# Mutating a minibinder against 6-phosphogluconolactonase

The target is 6-phosphogluconolactonase from Desulfarculaceae, or possibly one domain of it.

Target sequence: MRVEVFADREALAQAAAAFIKGAAGRAVNERGVFSLALAGGSTPLETYRLLGHDPAFPWAETQLFWGDERCVPPDHPDSNRGAALGALGPPESLPPDNVHPIRGQLSAQEAAQDYAWRLKGFFAEQGRPAFDLVLLGLGPDGHVASLFPGGPGLSETNAWVIPVAAPSHVRPQVPRVSLSLWALNQARQVLLLVSGAAKAPAAARLRGGEAPDLPAARLRPQEELVLYLDRDAAGD

Starting binder: SEKEQFRAFLERNPSIVLEDFFVFRGWRARRGRAGDTPEEAILADLLEYLQRVYGAELVDEELARHFYEIALAERARRQ

Predicted complex (target, then binder):
Amino acid sequence: MRVEVFADREALAQAAAAFIKGAAGRAVNERGVFSLALAGGSTPLETYRLLGHDPAFPWAETQLFWGDERCVPPDHPDSNRGAALGALGPPESLPPDNVHPIRGQLSAQEAAQDYAWRLKGFFAEQGRPAFDLVLLGLGPDGHVASLFPGGPGLSETNAWVIPVAAPSHVRPQVPRVSLSLWALNQARQVLLLVSGAAKAPAAARLRGGEAPDLPAARLRPQEELVLYLDRDAAGD
Amino acid sequence: SEKEQFRAFLERNPSIVLEDFFVFRGWRARRGRAGDTPEEAILADLLEYLQRVYGAELVDEELARHFYEIALAERARRQ
């Protein structure tokens, strides 16, 4: 796992945007398409704003997905797709048909099935069924996406998408839909984006290498796992 | 079959699934051929959209037409 620490949230967002743009350029050059799974939470929002205002970003060749979603309507403040698309704009050059949301307004079971069909349809067109890049945050319990310690989605080998009940300590207390750990590990690259002092204990455990109970510690993408921190998340 | 499960899913959720298409694209043809009615042009766009999103193995012209009819009935109910 490659680890980089940035001075503050703004430097973190700029570095994340540059990383994503680099990954996009390579994917488009090699395969003509860039598949990106987005994270929720506040940490990536400035990164999304930077990318959405970048006229050189290859939006026309970009396919947007999500790693997880809360089972709420898209206009709900807890919607990952609502927050991400709001921050992106989205850019006019992003074709609407390239946006593949998890339908949080459905039941968790039906939303998971719908998303699995979308992924199957998209990846049937690809020679190798893999996201080019997955963005993830890090929960204080070490969760990624909606894959919680001891929860579902950590052991499946053929299920891309799973419904998840929120553990009692997690807010909001609504059902979720998540990519499985197996699905995350099919990605070429994973970028963990972690900001703020509240995340420092979980980030320290992950960096220390002796945290097998953390879902984040089980990430094994095909090409590279990268952790971007600001100084507050690094405990500096 | 998976195709039958997919059809049943769409029948249970017509307004939610179809609203992403019709709200996002509007009720307009993106491209029509000479001689197409407006409805034929919209159906062609819907077929292309559903096949792009879910794949041609799940979506054929019959299913897209079925969906188009459901969407028209749902729109009429809301007016």

All structures and binding outcomes here are predictions, with no laboratory measurements behind them.

## Binder helices 1 and 2

Step 1 combines F6N, I16V, D20E and L58V, and the predicted effect is negative. Binder Phe6 and Leu58 both rest against target Trp117, whereas Asn6 only grazes it and Val58 loses touch. Val16 no longer reaches target Leu106, and the binder shifts. Glu20 keeps the salt bridges to target Arg81 and Arg103, so thinner hydrophobic packing seems the likelier cause. The starting design remains the baseline.

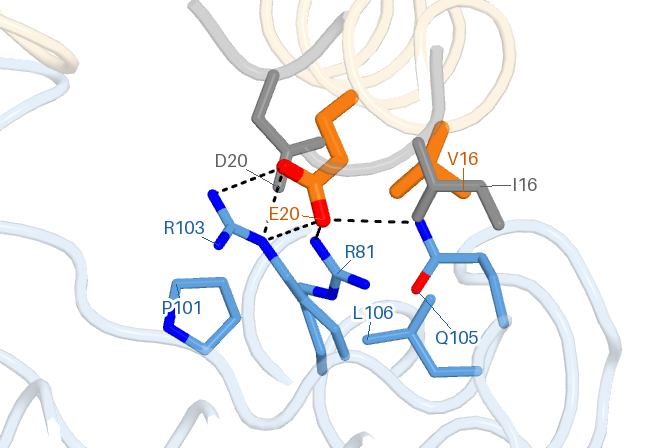
D20E and I16V near target Arg81, Arg103, Gln105 and Leu106, with old side chains gray, new ones orange and target residues blue. Each close-up shows one of several predicted models, with close polar atoms joined by dashes; the description keeps to bonds found in a majority of the models.

In step 2, F6H, N13A, I16T and R25K are predicted to diminish binding sharply. No reliable complex emerges, leaving only the old contacts to interpret. Binder Phe6 covers target Trp117, while Asn13 and Ile16 lie against target Leu106. Smaller or more polar replacements may cover these surfaces poorly, and Lys25 may not reproduce the salt bridge to target Asp97.

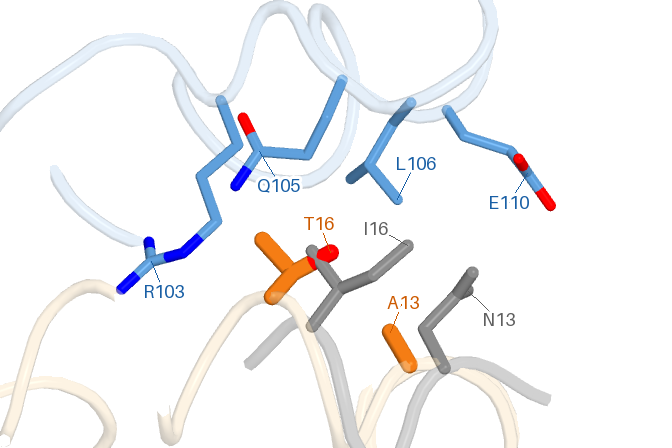
I16T and N13A beside target Arg103, Gln105, Leu106 and Glu110.

Step 3 brings N13D, D20Y, F24I and R52Q, with a negative predicted effect. Binder Tyr20 hydrogen-bonds to target Arg103 and Arg118 but cannot form the salt bridges of an aspartate. Ile24 leaves target Pro96, and Asp13 scarcely meets Leu106. In the shifted complex, binder positions 25 and 52 both lose their charge pairing with target Asp97.

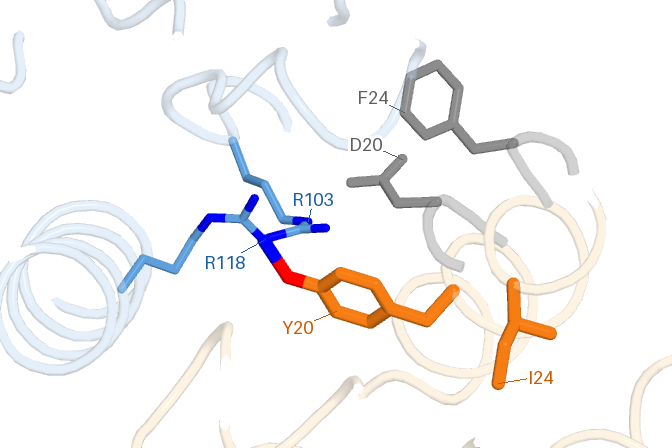
D20Y and F24I with target Arg103 and Arg118, the old binder overlaid on the new pose.

## Binder helix 3 and the target's Trp117 helix

For step 4, E2M, Q5E, Y54F and G55L, the predicted effect is strongly negative, and the binder's placement becomes uncertain. In the baseline, Tyr54 hydrogen-bonds to target Arg103 and Asp114, which phenylalanine cannot do without a hydroxyl. Met2 likewise lacks the carboxylate that engages target Trp117 and Lys120. Either loss could matter.

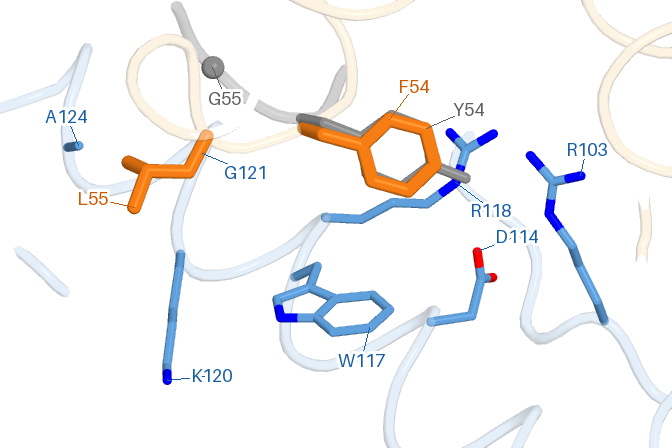
Y54F and G55L near target Arg103, Asp114, Trp117, Arg118 and Gly121.

Step 5 tries F6M, Y49W and Y54V, which are predicted to diminish binding greatly. No dependable model results. Binder Phe6 and Tyr54 normally both lie against target Trp117, so removing their rings plausibly undermines that patch. The role of the larger Trp49, at a position facing target Asp97, is unresolved.

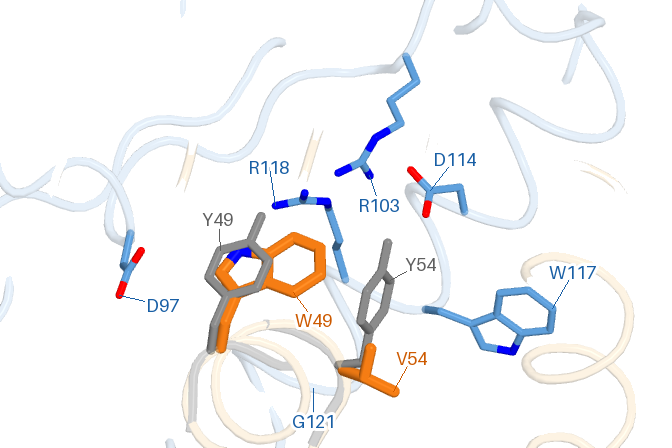
Y54V and Y49W placed on the earlier pose, near target Asp97, Asp114, Trp117 and Arg118.

## Around target Asp114 and Trp117

Step 6 introduces F9Y, I16A and Y49T, and the predicted effect is strongly positive. Binder Tyr9, in helix 1, retains ring contact with target Leu106 and Trp117 and adds a hydrogen bond to Asp114. Ala16 now touches target Arg103, and Thr49 stays against Asp97. As the binder shifts, its Glu19 gains a hydrogen bond to target Gln105, while its Arg25 gives up Asp97. The added hydroxyl is an appealing explanation, though no variant isolates it. This design becomes the baseline.

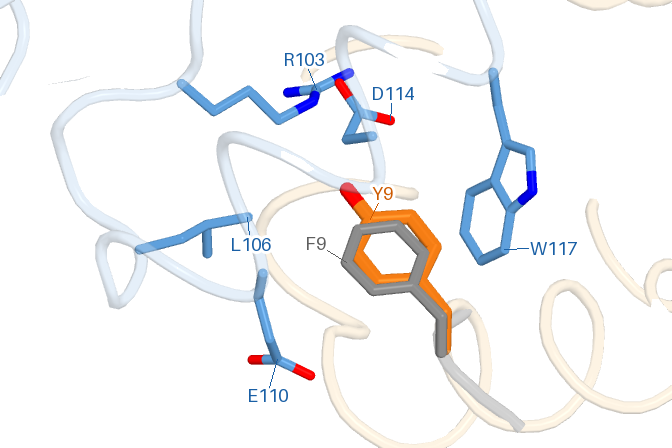
F9Y among target Arg103, Leu106, Glu110, Asp114 and Trp117.

With R12K, D20S, Y54H and E57D, step 7 is predicted to diminish binding markedly. The binder docks differently. Its Lys12 loses the salt bridge to target Glu110, Ser20 loses those to Arg103 and Arg118, and Asp57 disengages from Glu125. His54 still touches target Trp117 but lacks the tyrosine's hydrogen bonds to Asp114 and Arg118, suggesting that a ring alone is insufficient.

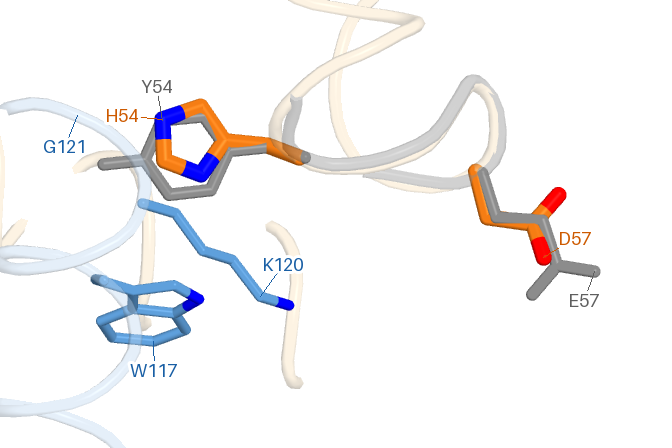
Y54H and E57D near target Trp117, Lys120 and Gly121, the old binder overlaid on the new pose.

Step 8 makes E2M, Y9K and D20E, with a large negative predicted effect and no trustworthy docking. Binder Lys9 could in principle pair with target Asp114, but it offers no flat face to Leu106 and Trp117. Met2 also forfeits the hydrogen bond to target Trp117, and Glu20 lengthens the acid facing Arg103.

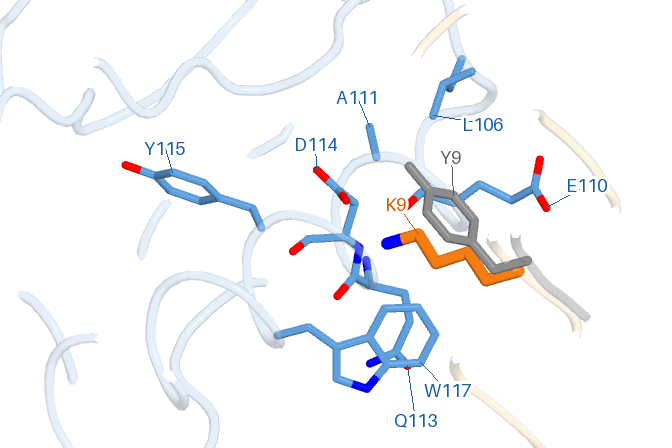
Y9K placed on the earlier pose, near target Leu106, Glu110, Asp114 and Trp117.

F6A, N13H, A16I and Y54F, in step 9, are predicted to diminish binding substantially. The complex cannot be modelled with confidence. Ala6 removes a ring from target Trp117, and Phe54 removes the hydroxyl near Asp114 and Arg118. His13 may disturb a hydrogen bond to target Glu110, while Ile16 restores the starting residue.

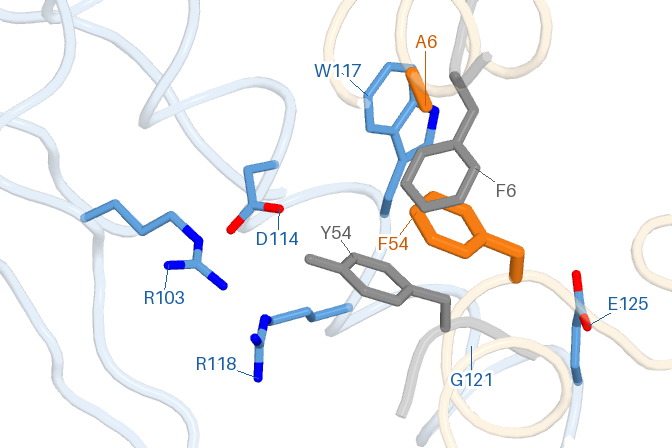
Y54F and F6A placed on the earlier pose, near target Asp114, Trp117 and Arg118.

The mutations of step 10 are E2A, Q5N, F6L and E19R, and their predicted effect is heavily negative, with no clear binding mode. The first three shrink helix 1 side chains that touch target Trp117. E19R puts a positive charge where the binder's glutamate pairs with target Arg81 and Arg103, probably turning attraction into repulsion.

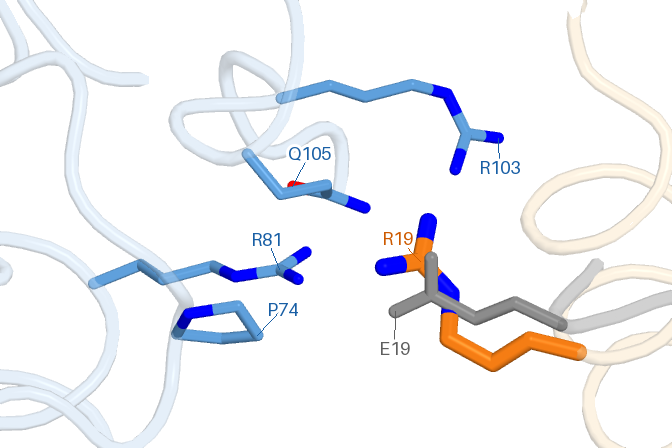
E19R placed on the earlier pose, near target Pro74, Arg81, Arg103 and Gln105.

Step 11 tests E2A, Y9W and L58R, which are predicted to diminish binding severely. The binder finds no convincing placement. Its Trp9 is aromatic but bulkier than tyrosine, and may not present a hydrogen-bond donor to target Asp114 in the same way. Ala2 and Arg58 also alter the binder's cover of target Trp117.

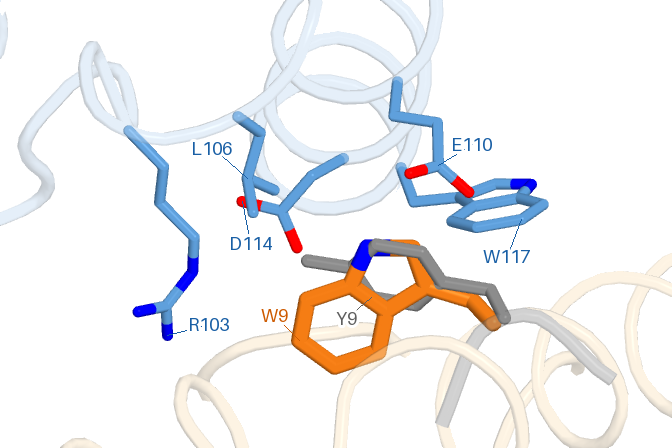
Y9W placed on the earlier pose, near target Leu106, Glu110, Asp114 and Trp117.

## The target's charged side chains

In step 12, N13W, E19K, D20N and V23I have a strongly negative predicted effect. Binder helix 2 loses the acids that pair with target Arg81, Arg103 and Arg118, and the binder adopts another orientation. Its Lys19 moves to target Asp97 and Asn98, Asn20 to Phe122, and Trp13 to Arg103 and Arg118, while Ile23 leaves Pro96. The acids appear to help position the helix.

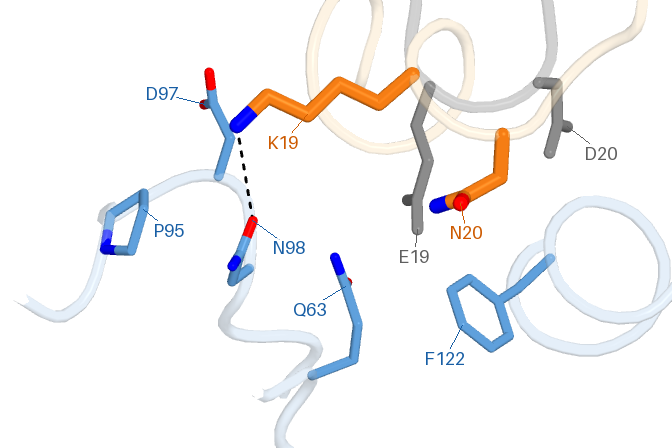
E19K and D20N near target Pro95, Asp97, Asn98 and Phe122, the old binder overlaid on the new pose.

Step 13 combines E2R, E19M, R52A and Y54E and is predicted to diminish binding greatly. No credible complex forms. The first three mutations remove the charges that pair with target Lys120, the Arg81 and Arg103 patch, and Asp97, respectively. Binder Glu54 trades a ring for an acid near target Asp114, where repulsion is plausible.

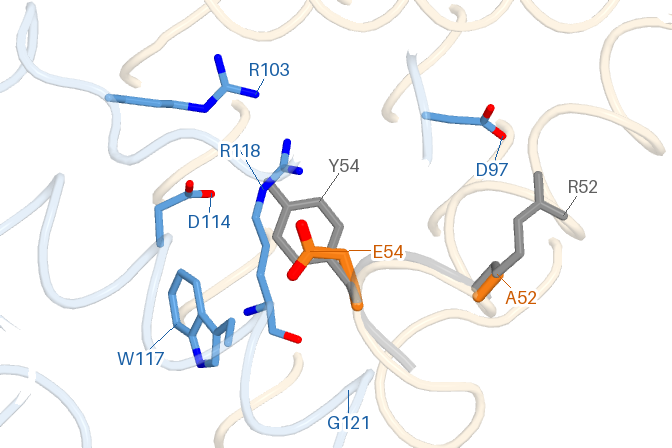
Y54E and R52A placed on the earlier pose, near target Asp97, Asp114, Trp117 and Arg118.

The predicted effect of step 14, with R12H, R28T, Y54R and L58I, is sharply negative, and the docking is unresolved. The baseline's Arg12 and Arg28 pair with target Glu110 and Asp97, bridges that histidine and threonine are unlikely to keep. Arg54 would bring like charge toward target Arg118, and Ile58 changes the shape presented to Trp117.

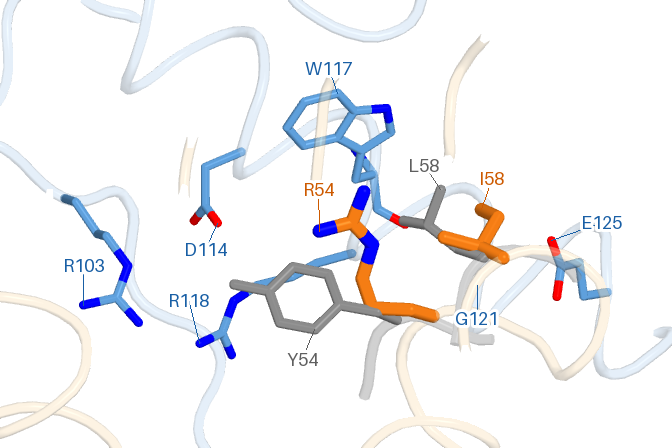
Y54R and L58I placed on the earlier pose, near target Asp114, Trp117 and Arg118.

## The target's loops and neighbouring helices

Step 15 applies Q5K, A16I, T49R and R75Q, which are predicted to boost binding. Binder Ile16 extends contact from target Arg103 to Gln105 and Leu106. Arg49 forms a salt bridge with target Asp97 and hydrogen-bonds to its backbone, despite sitting near the positive Arg118. Binder Arg30 also gains Asp97, although Glu2 loses target Lys120. Lys5 stays on target Trp117, and Gln75 lies off the interface.

The gain plausibly comes from positions 16 and 49. A16I also appears in step 9, suggesting that its value depends on the accompanying mutations. This variant is the new baseline.

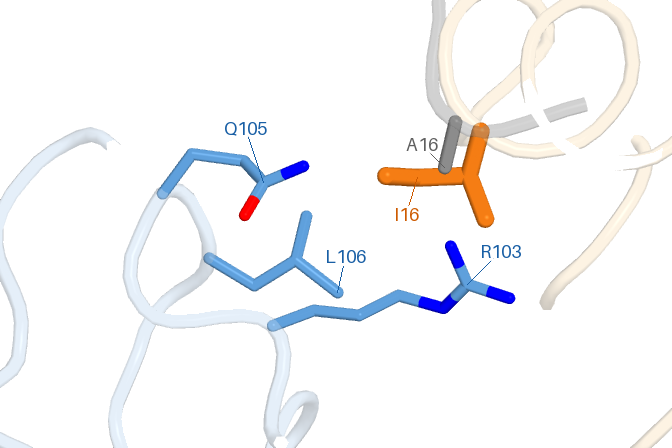
A16I against target Arg103, Gln105 and Leu106.

Step 16 makes F6M, Y9Q and W27R, and the predicted effect is strongly negative. Binder Met6 still touches target Trp117. Gln9 hydrogen-bonds to the backbone of target Glu110 but loses Asp114 and Leu106. Arg27 contacts target Pro96 in place of Asp97, which also loses its salt bridge to binder Arg30 and its backbone hydrogen bond to Arg49. The baseline stands.

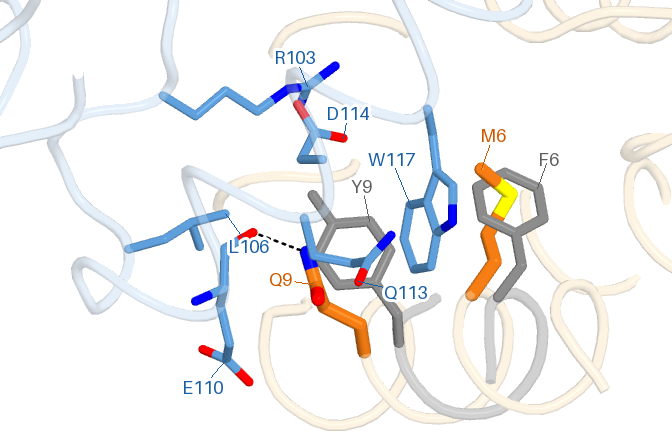
Y9Q and F6M near target Leu106, Glu110, Asp114 and Trp117.

## What the target wants

The best design comes from step 15 and is predicted to bind far better than the start, with a confidently modelled interface. Its net mutations are Q5K, F9Y, Y49R and R75Q.

Final binder: SEKEKFRAYLERNPSIVLEDFFVFRGWRARRGRAGDTPEEAILADLLERLQRVYGAELVDEELARHFYEIALAEQARRQ

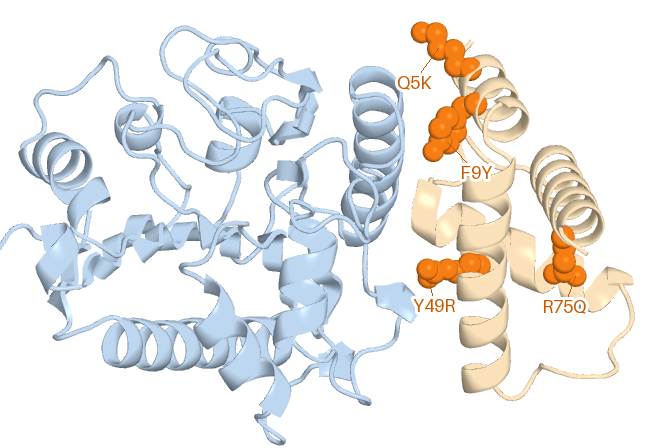
The final complex, with the target pale blue, the binder pale orange and side chains that differ from the start as orange spheres.

Because mutations always come in groups, each preference is an inference. The predictions favor enclosing target Trp117 with binder Phe6, Tyr9, Tyr54 and Leu58, with Glu2 supplying a hydrogen bond. Tyrosine seems to suit positions 9 and 54 because it combines ring packing with a hydrogen bond to target Asp114. Every variant that replaces Tyr54 fares much worse in the predictions.

Around this core, the predictions favor complementary charge: binder Glu19 and Asp20 at the target's Arg81 and Arg103 patch, Arg12 at Glu110, and Arg30 and Arg49 at Asp97. Positions 16 and 49 allow some latitude, since alanine and threonine also appear there in an improved design. The predictions disfavor stripping the rings around target Trp117, neutralizing or reversing the helix 2 acids, and exchanging either interface tyrosine for a residue that offers only part of its chemistry.